The target is a bacterial muconolactone isomerase domain-containing protein: MLYLVTTDHFGGPPPPPDQKAGLLATVSATLEMLNGLHADGKIVAGGVPAGQKRHVFIVDAGSNDEVTELVQSLPLWMAHKWEITPLESWAHHLEHTRSM

The starting binder is a nanobody: QVQLVESGGGLVQPGGSLRLSCAASGSISSDDIHGWYRQAPGKQRELVAHIFSRGVTRYADSVKGRFTISRDNAKNTVYLQMNSLKPEDTAVYYCNEYRPIYGSDGSYTGLYEESWGQGTQVTVSS

Modelled complex:
Amino acid sequence: MLYLVTTDHFGGPPPPPDQKAGLLATVSATLEMLNGLHADGKIVAGGVPAGQKRHVFIVDAGSNDEVTELVQSLPLWMAHKWEITPLESWAHHLEHTRSM
Amino acid sequence: QVQLVESGGGLVQPGGSLRLSCAASGSISSDDIHGWYRQAPGKQRELVAHIFSRGVTRYADSVKGRFTISRDNAKNTVYLQMNSLKPEDTAVYYCNEYRPIYGSDGSYTGLYEESWGQGTQVTVSS
Repeated sequence: MLYLVTTDHFGGPPPPPDQKAGLLATVSATLEMLNGLHADGKIVAGGVPAGQKRHVFIVDAGSNDEVTELVQSLPLWMAHKWEITPLESWAHHLEHTRSM
Repeated sequence: QVQLVESGGGLVQPGGSLRLSCAASGSISSDDIHGWYRQAPGKQRELVAHIFSRGVTRYADSVKGRFTISRDNAKNTVYLQMNSLKPEDTAVYYCNEYRPIYGSDGSYTGLYEESWGQGTQVTVSS
């Protein structure tokens, strides 16, 4: 099953330079994990929307619990807002349209 | 005001092992980021390992497979198990902590407070 995962940082002013090192460590670790998940085929596609500080990717997972556990294992989890949207196939949606 | 004190450094032969400890003076939380950094003479301080929430770890390529970071929150202690030590591992090792800063409403600000230990010397020499 495919799930669209999107993140966004919490709003507010940019962090002071002397208070951003922990966030940078968190972002770096998360990016390394996302690259590994992509190489393993768990993440189908994704990236950083150009010019933005957020992440968008598609996960192939067997259940809501599986995708939730994956997202919550990411170091960035507590520092961002997360949305998880299950996707139906275009073929299935076409079948519904035909039955109208 | 968390104070961090490293211990367990010393002189060891190549191929040997050491376990570093980092004792925190206050409670540590699973939400804290803990790390080990090292600095050799004439070089910049470099990341060795981080441990994040839920036990997620990250390692420098040069130590991957040889070093293991862990922590015991009940003992307020962070560890670095160093195996298969090499002369290039010779450095002062520093423990650090990034502690999340929460607002007065209890929400996370996206910021971290940084704390460092004083360091412990590790020397790998034949």

The site centers on a target helix running through A21, G22, A25, A29 and M33. The target's P15 and Q19 lie in the loop before it, and Q72, P75, M78 and A79 form a neighboring patch. The nanobody's CDR2 covers the later part of the helix and P75, while CDR1 and CDR3 meet its earlier part and M78. Numbering is sequential along each chain, without an antibody scheme.

Every structure and outcome here comes from computation, not measurement. Each design modifies the baseline, the best sequence up to that point.

## Design 1

With F52->N + Y98->I + I101->L + L111->M, predicted binding deteriorates relative to the baseline. In the starting complex, the binder's F52 covers the target's A25, A29 and P75, and its Y98 lies over A21 and G22. Such small residues leave a shallow surface that should suit aromatic rings, and both rings are removed here. The variant cannot be placed reliably, however, so that explanation is an inference.

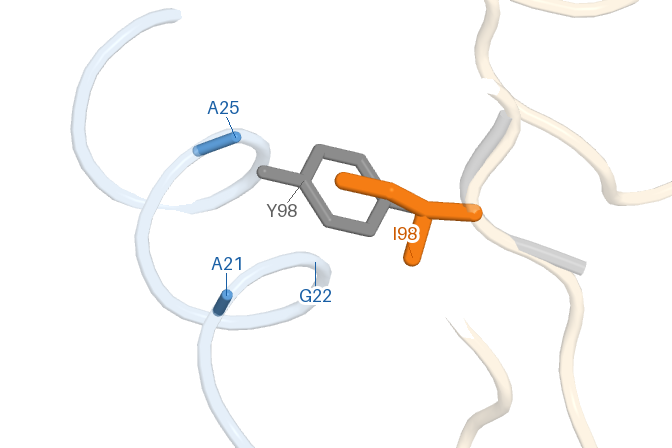
Y98->I laid onto the earlier pose near A21, G22 and A25, with the old side chain gray, the new one orange and target residues blue. Dashes in these pictures mark polar contacts in a single prediction; the discussion ignores those that don't recur across predictions.

## Design 2

The Y108->F + G110->A + L111->S + Y112->S variant is a weaker predicted binder than the baseline. The binder's Y112 rests on the target's G22 and L23, hydrogen-bonds to T26 and pairs backbone to backbone with Q19. Serine keeps only a bond to Q19. The pose shifts, with F108 trading the target's M78 for L23 and S111 giving up P15. The missing ring at 112 is a plausible cause, though it is not isolated.

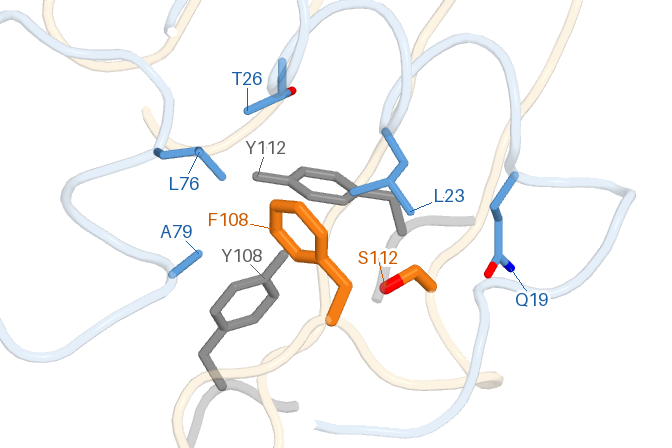
Y108->F and Y112->S near the target's Q19, L23, T26 and A79, with the old binder laid onto the new pose.

## Design 3

With R58->V + L111->G, predicted binding goes up. In CDR2, R58 lies along the target's S28, A29 and E32 and forms a salt bridge with E32, whereas valine touches only A29. In CDR3, glycine gives up the leucine's packing against the target's P15. Lost contacts do not explain a gain, although an exposed salt bridge is often worth little and glycine may let the loop settle more comfortably. Both substitutions enter the baseline.

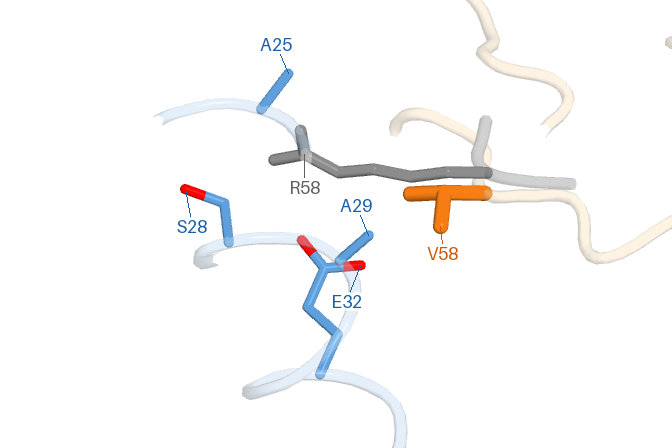
R58->V beside the target's A25, S28, A29 and E32.

## Design 4

For F52->I + Y98->T against the baseline, the prediction gives the baseline a large advantage. No dependable pose emerges. As in design 1, the binder loses both rings that cover the target helix at A21, G22, A25 and A29. Short, branched side chains probably cannot span this surface, but we cannot tell which position matters more.

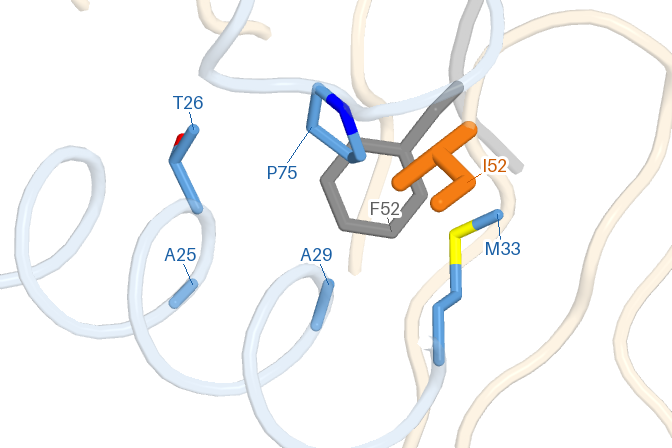
F52->I beside the target's A25, T26, A29 and P75.

## Design 5

Grafting V58->R + T109->S + G110->L + G111->L onto the baseline greatly loosens its predicted grip. R58 regains its salt bridge with the target's E32, L110 reaches L23 and A79, and L111 meets P15 and Q19, while S109 stays clear. Yet the binder's Y112 loses its backbone bond to Q19, and its P100 and I101 come away from M78 and Q19, respectively. The leucines may buy their contacts by pushing CDR3 out of position.

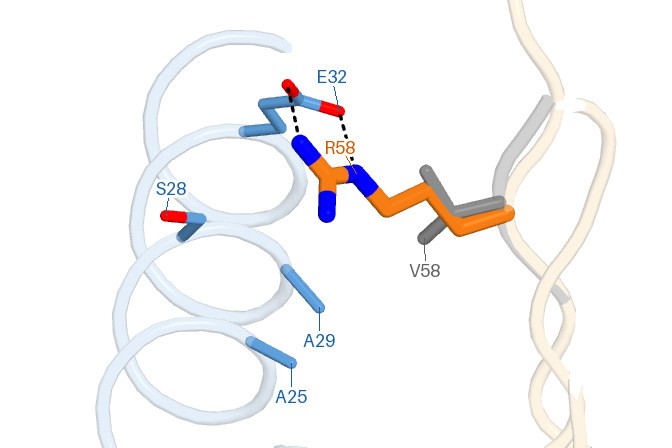
V58->R beside the target's S28, A29 and E32.

## Design 6

Carrying H50->Y + R54->K + V56->I + Y112->D, the binder is predicted to underperform the baseline badly. There is no trustworthy pose to inspect. In the baseline, H50 and V56 sit against the target's A25, M33 and P75, where added bulk could crowd, and R54 bonds to Q72. Aspartate at 112 looks especially unsuitable, since it would put a charge against the nonpolar G22 and L23.

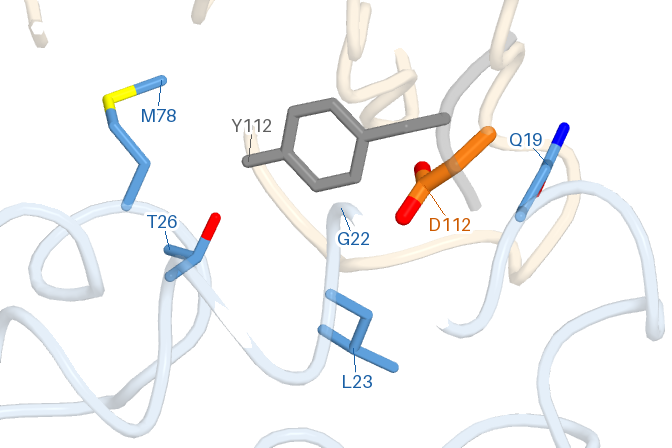
Y112->D near the target's Q19, G22, L23 and M78.

## Design 7

With Y98->R + P100->D + Y108->D + Y112->H, predicted binding deteriorates sharply. All four original residues belong to CDR3 and cover nonpolar parts of the target: A21, G22, L23, M78 and A79. Burying charged or polar groups there would strip away their water with little compensation. This is chemical reasoning only, as the complex is not modelled with confidence.

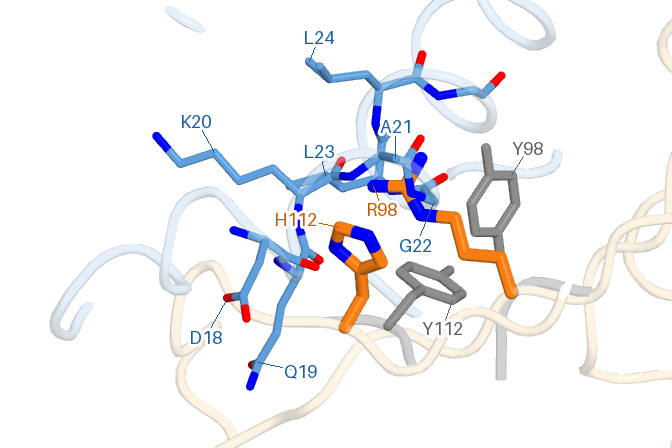
Y112->H and Y98->R laid onto the earlier pose, near the target's Q19, A21, G22 and L23.

## Design 8

The R54->K + Y112->F variant is predicted to bind about as well as the baseline, which stays in place. Lysine loses the arginine's hydrogen bond to the target's Q72 and only grazes Q72 and S73. F112 preserves the backbone bond to Q19 and the packing on G22 and L23. Unless the two effects cancel, neither the bond from 54 nor the hydroxyl at 112 contributes much here.

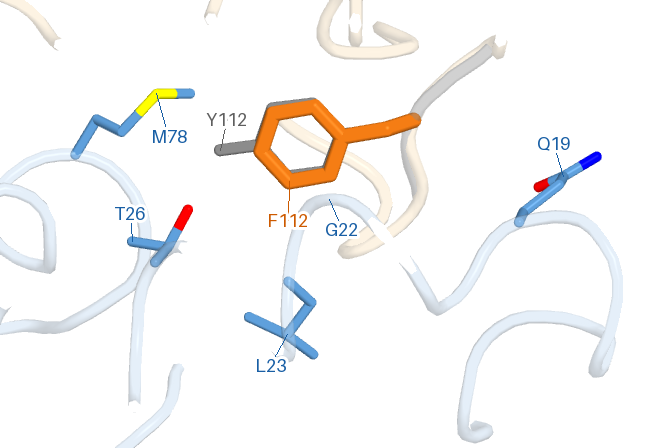
Y112->F beside the target's Q19, G22, L23 and T26.

## Design 9

With S53->R + S107->Y + T109->S + Y112->F, modelled binding goes up. Two serines with no steady contacts give way to side chains that reach the target. R53 lies along L74, P75 and W77 and bonds to the backbone of Q72, using both its aliphatic stem and its polar tip. Y107 reaches the target's F10, as does the binder's Y108, and F112 adds M78. S109 remains uninvolved. The wider footprint probably explains the gain, and all four substitutions are carried forward.

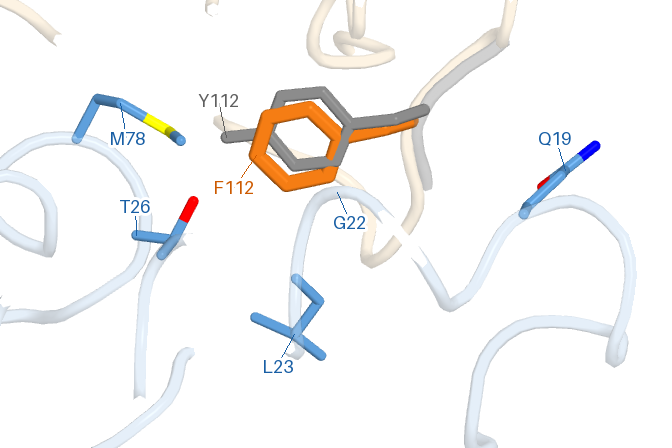
Y112->F with the target's G22, L23 and M78.

## Design 10

Comparing D31->E + I33->P with the baseline, the prediction strongly favors the baseline. These CDR1 positions lose their hold on the target's M78 and G22, respectively. The binder's Y37 gains a bond to the backbone of A21, but R53 leaves L74 and P75, and V56 also leaves P75. Proline may distort CDR1 enough to unseat the neighboring CDR2, though the glutamate could contribute.

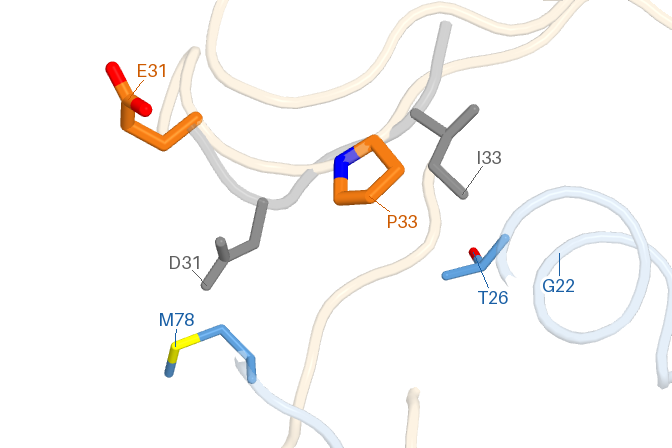
I33->P and D31->E near the target's G22, T26 and M78.

## Design 11

Introducing R53->D + R54->A loosens the predicted grip. Aspartate makes none of R53's contacts with the target's Q72, L74, P75 and W77. In this baseline R54 forms a salt bridge with E69 and bonds to Q72, whereas alanine retains only packing against S73. The binder's D31 also loses M78. Reach and positive charge both seem useful beside this part of the target.

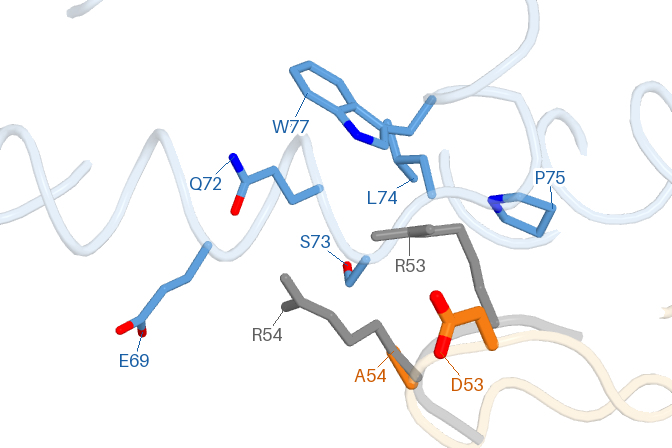
R53->D and R54->A beside the target's E69, Q72, P75 and W77.

## Design 12

With F52->Y + G103->R + Y108->F + E113->T, the binder is predicted to outperform the baseline. Y52 keeps a ring over the target's A25, A29 and P75 and adds a hydrogen bond to the backbone of A25. R103 reaches the backbone of G11, and F108 adds L23 to its packing on F10, M78 and A79. T113 makes no steady contact. The credit cannot be divided, particularly as F108 also appears in the weaker design 2. All four join the baseline.

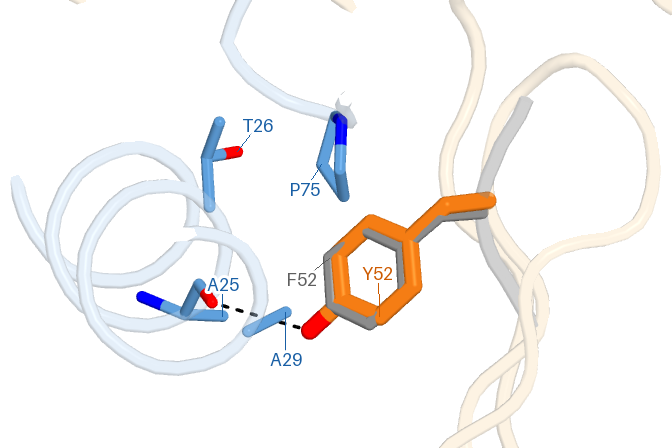
F52->Y beside the target's A25, T26, A29 and P75.

## Design 13

With I33->N + F112->Y, predicted binding deteriorates severely. Asparagine abandons the target's G22, and the pose shifts. Y112 keeps L23 but loses G22, M78 and the Q19 backbone bond, while the binder's R53 slips off L74 and P75. Since tyrosine at 112 is tolerated in earlier baselines, I suspect the loss of the nonpolar I33, though the hydroxyl may fit the remodelled CDR3 less well.

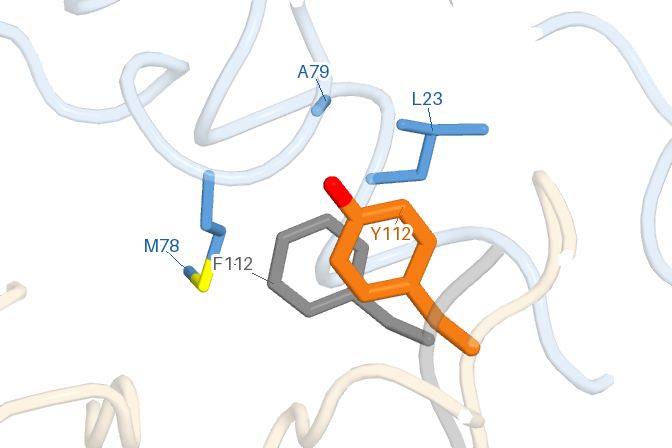
F112->Y near the target's L23, M78 and A79, with the old binder laid onto the new pose.

## Design 14

The R53->Y + F108->W + G110->Y + F112->N variant is a much weaker predicted binder than the baseline. Its placement on the target is uncertain. It removes the arginine that bonds to Q72, adds bulk at 108 and 110 near L23, and puts a small amide where a ring covers G22, L23 and M78. Extra aromatic residues elsewhere do not appear to make up for these disruptions.

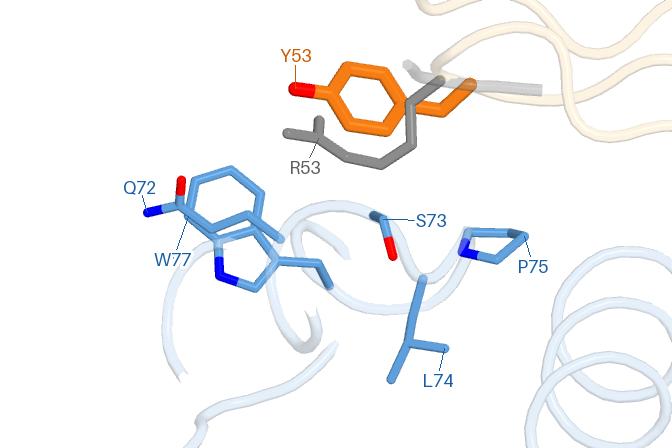
R53->Y beside the target's Q72, L74, P75 and W77.

## Design 15

With D31->P + Y52->W + F108->G + F112->Y, predicted binding goes down steeply. W52 still covers the helix, bonding to the target's T26 instead of A25. But glycine at 108 vacates the hydrophobic patch of L23, M78 and A79, and both P31 and Y112 lose M78. The binder's R53 also loses its Q72 bond and its packing on L74 and P75. Uncovering the M78 region is probably a substantial part of the cost.

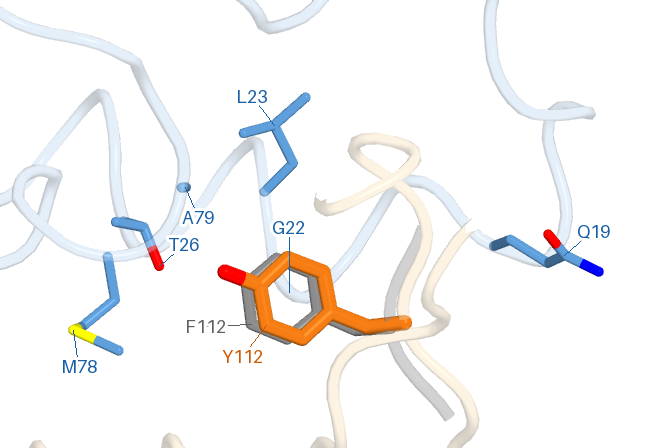
F112->Y near the target's Q19, L23, M78 and A79.

## Design 16

For R53->S + R54->K + G111->L + F112->Y against the baseline, the predicted advantage lies heavily with the baseline. The model finds no convincing arrangement. Each of these residues has appeared in a workable complex, but together they undo contacts and features of both loops. CDR2 loses its arginines near the target's E69 and Q72, while CDR3 regains bulk beside P15 and Q19. The costs may simply accumulate.

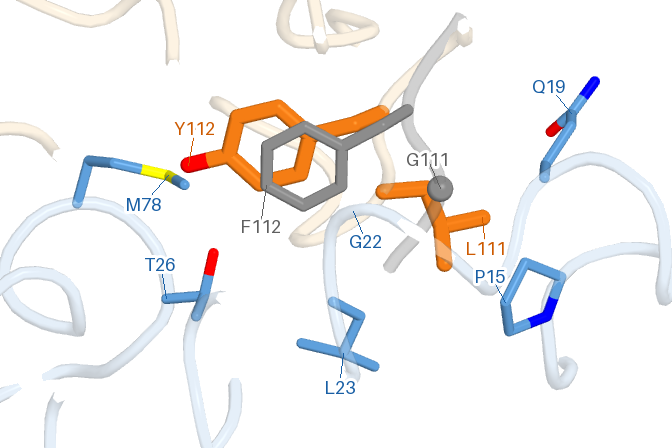
F112->Y and G111->L laid onto the earlier pose, near the target's P15, Q19, L23 and M78.

## Design 17

Putting D31->N + Y98->D + Y102->H + F112->P into the baseline greatly weakens its predicted hold. The pose is too uncertain to read, but the chemistry suggests two liabilities. Aspartate replaces the ring over the target's A21 and G22. Proline at 112 removes another aromatic ring and has no backbone NH, which could disrupt the pairing with Q19. The changes at 31 and 102, both near M78, look milder.

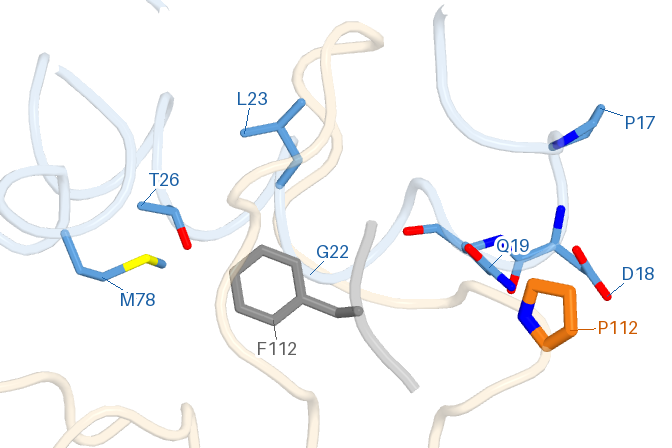
F112->P laid onto the earlier pose, near the target's Q19, G22, L23 and M78.

## Design 18

With I33->V + G111->I, the binder underperforms the baseline in the prediction. The shorter valine no longer reaches the target's G22. I111 gains packing on P15 and Q19, but the binder's P100 loses M78, I101 loses Q19, and R103 loses its bond to G11. This echoes design 5, suggesting that bulk at 111 displaces other parts of CDR3, although the valine may share responsibility.

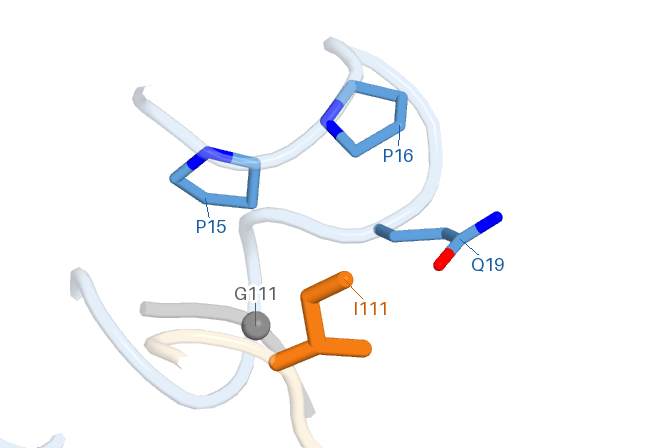
G111->I beside the target's P15, P16 and Q19.

## Design 19

With R103->V + Y107->F + F108->I + F112->R, predicted binding deteriorates greatly. V103 loses the bond to the target's G11, F107 leaves F10, and I108 merely brushes G11 and G12. R112 only skims Q19, so neither 108 nor 112 still covers L23 and M78. The pose shifts and contacts in CDR1 and CDR2 go too, suggesting that these CDR3 rings help orient the whole nanobody.

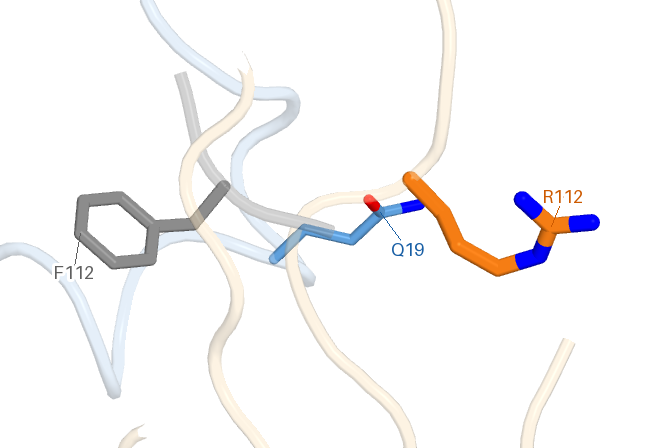
F112->R near the target's Q19, with the old binder laid onto the new pose.

## The resulting binder

Design 12, which also carries the substitutions from designs 3 and 9, is the best overall. It has a confidently modelled interface and is predicted to bind far better than the starting nanobody.

Its sequence is: QVQLVESGGGLVQPGGSLRLSCAASGSISSDDIHGWYRQAPGKQRELVAHIYRRGVTVYADSVKGRFTISRDNAKNTVYLQMNSLKPEDTAVYYCNEYRPIYRSDGYFSGGFTESWGQGTQVTVSS

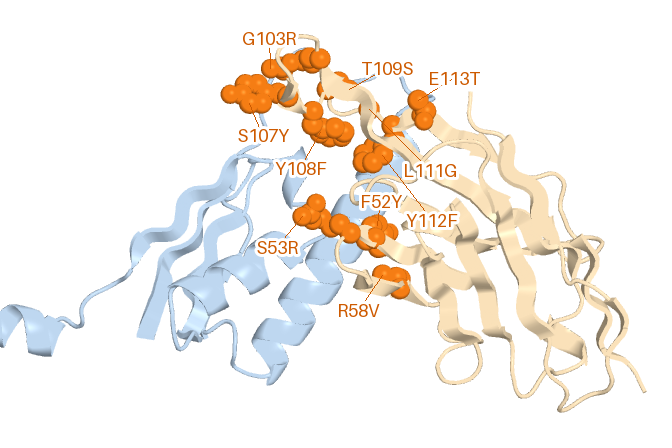
The final complex, with the target pale blue, the binder pale orange and side chains that differ from the start as orange spheres.

## What this target wants

The predictions favor aromatic cover for a shallow, largely nonpolar site. On the binder, that means tyrosine or phenylalanine at 52 over the target's A25, A29 and P75, and Y98 over A21 and G22. In the best design, F108 and F112 share L23 and M78, and the backbone of 112 pairs with Q19. The binder's I33 sits against G22, and every design that replaces it scores lower.

Around this core, the predictions favor long side chains that reach further target surface. The binder's R53 and R103 bond to the backbones of Q72 and G11, its R54 pairs with E69, and its Y107 meets F10. Valine at 58 and glycine at 111 are favored as a pair, with no apparent need for a salt bridge to the target's E32.

They disfavor small or charged replacements for the core rings, proline at the CDR1 contacts, and bulk at 110 and 111, where a new contact can come at the expense of existing ones. Because substitutions always arrive in groups, these preferences are inferred from recurring patterns, and none is established for a single residue alone.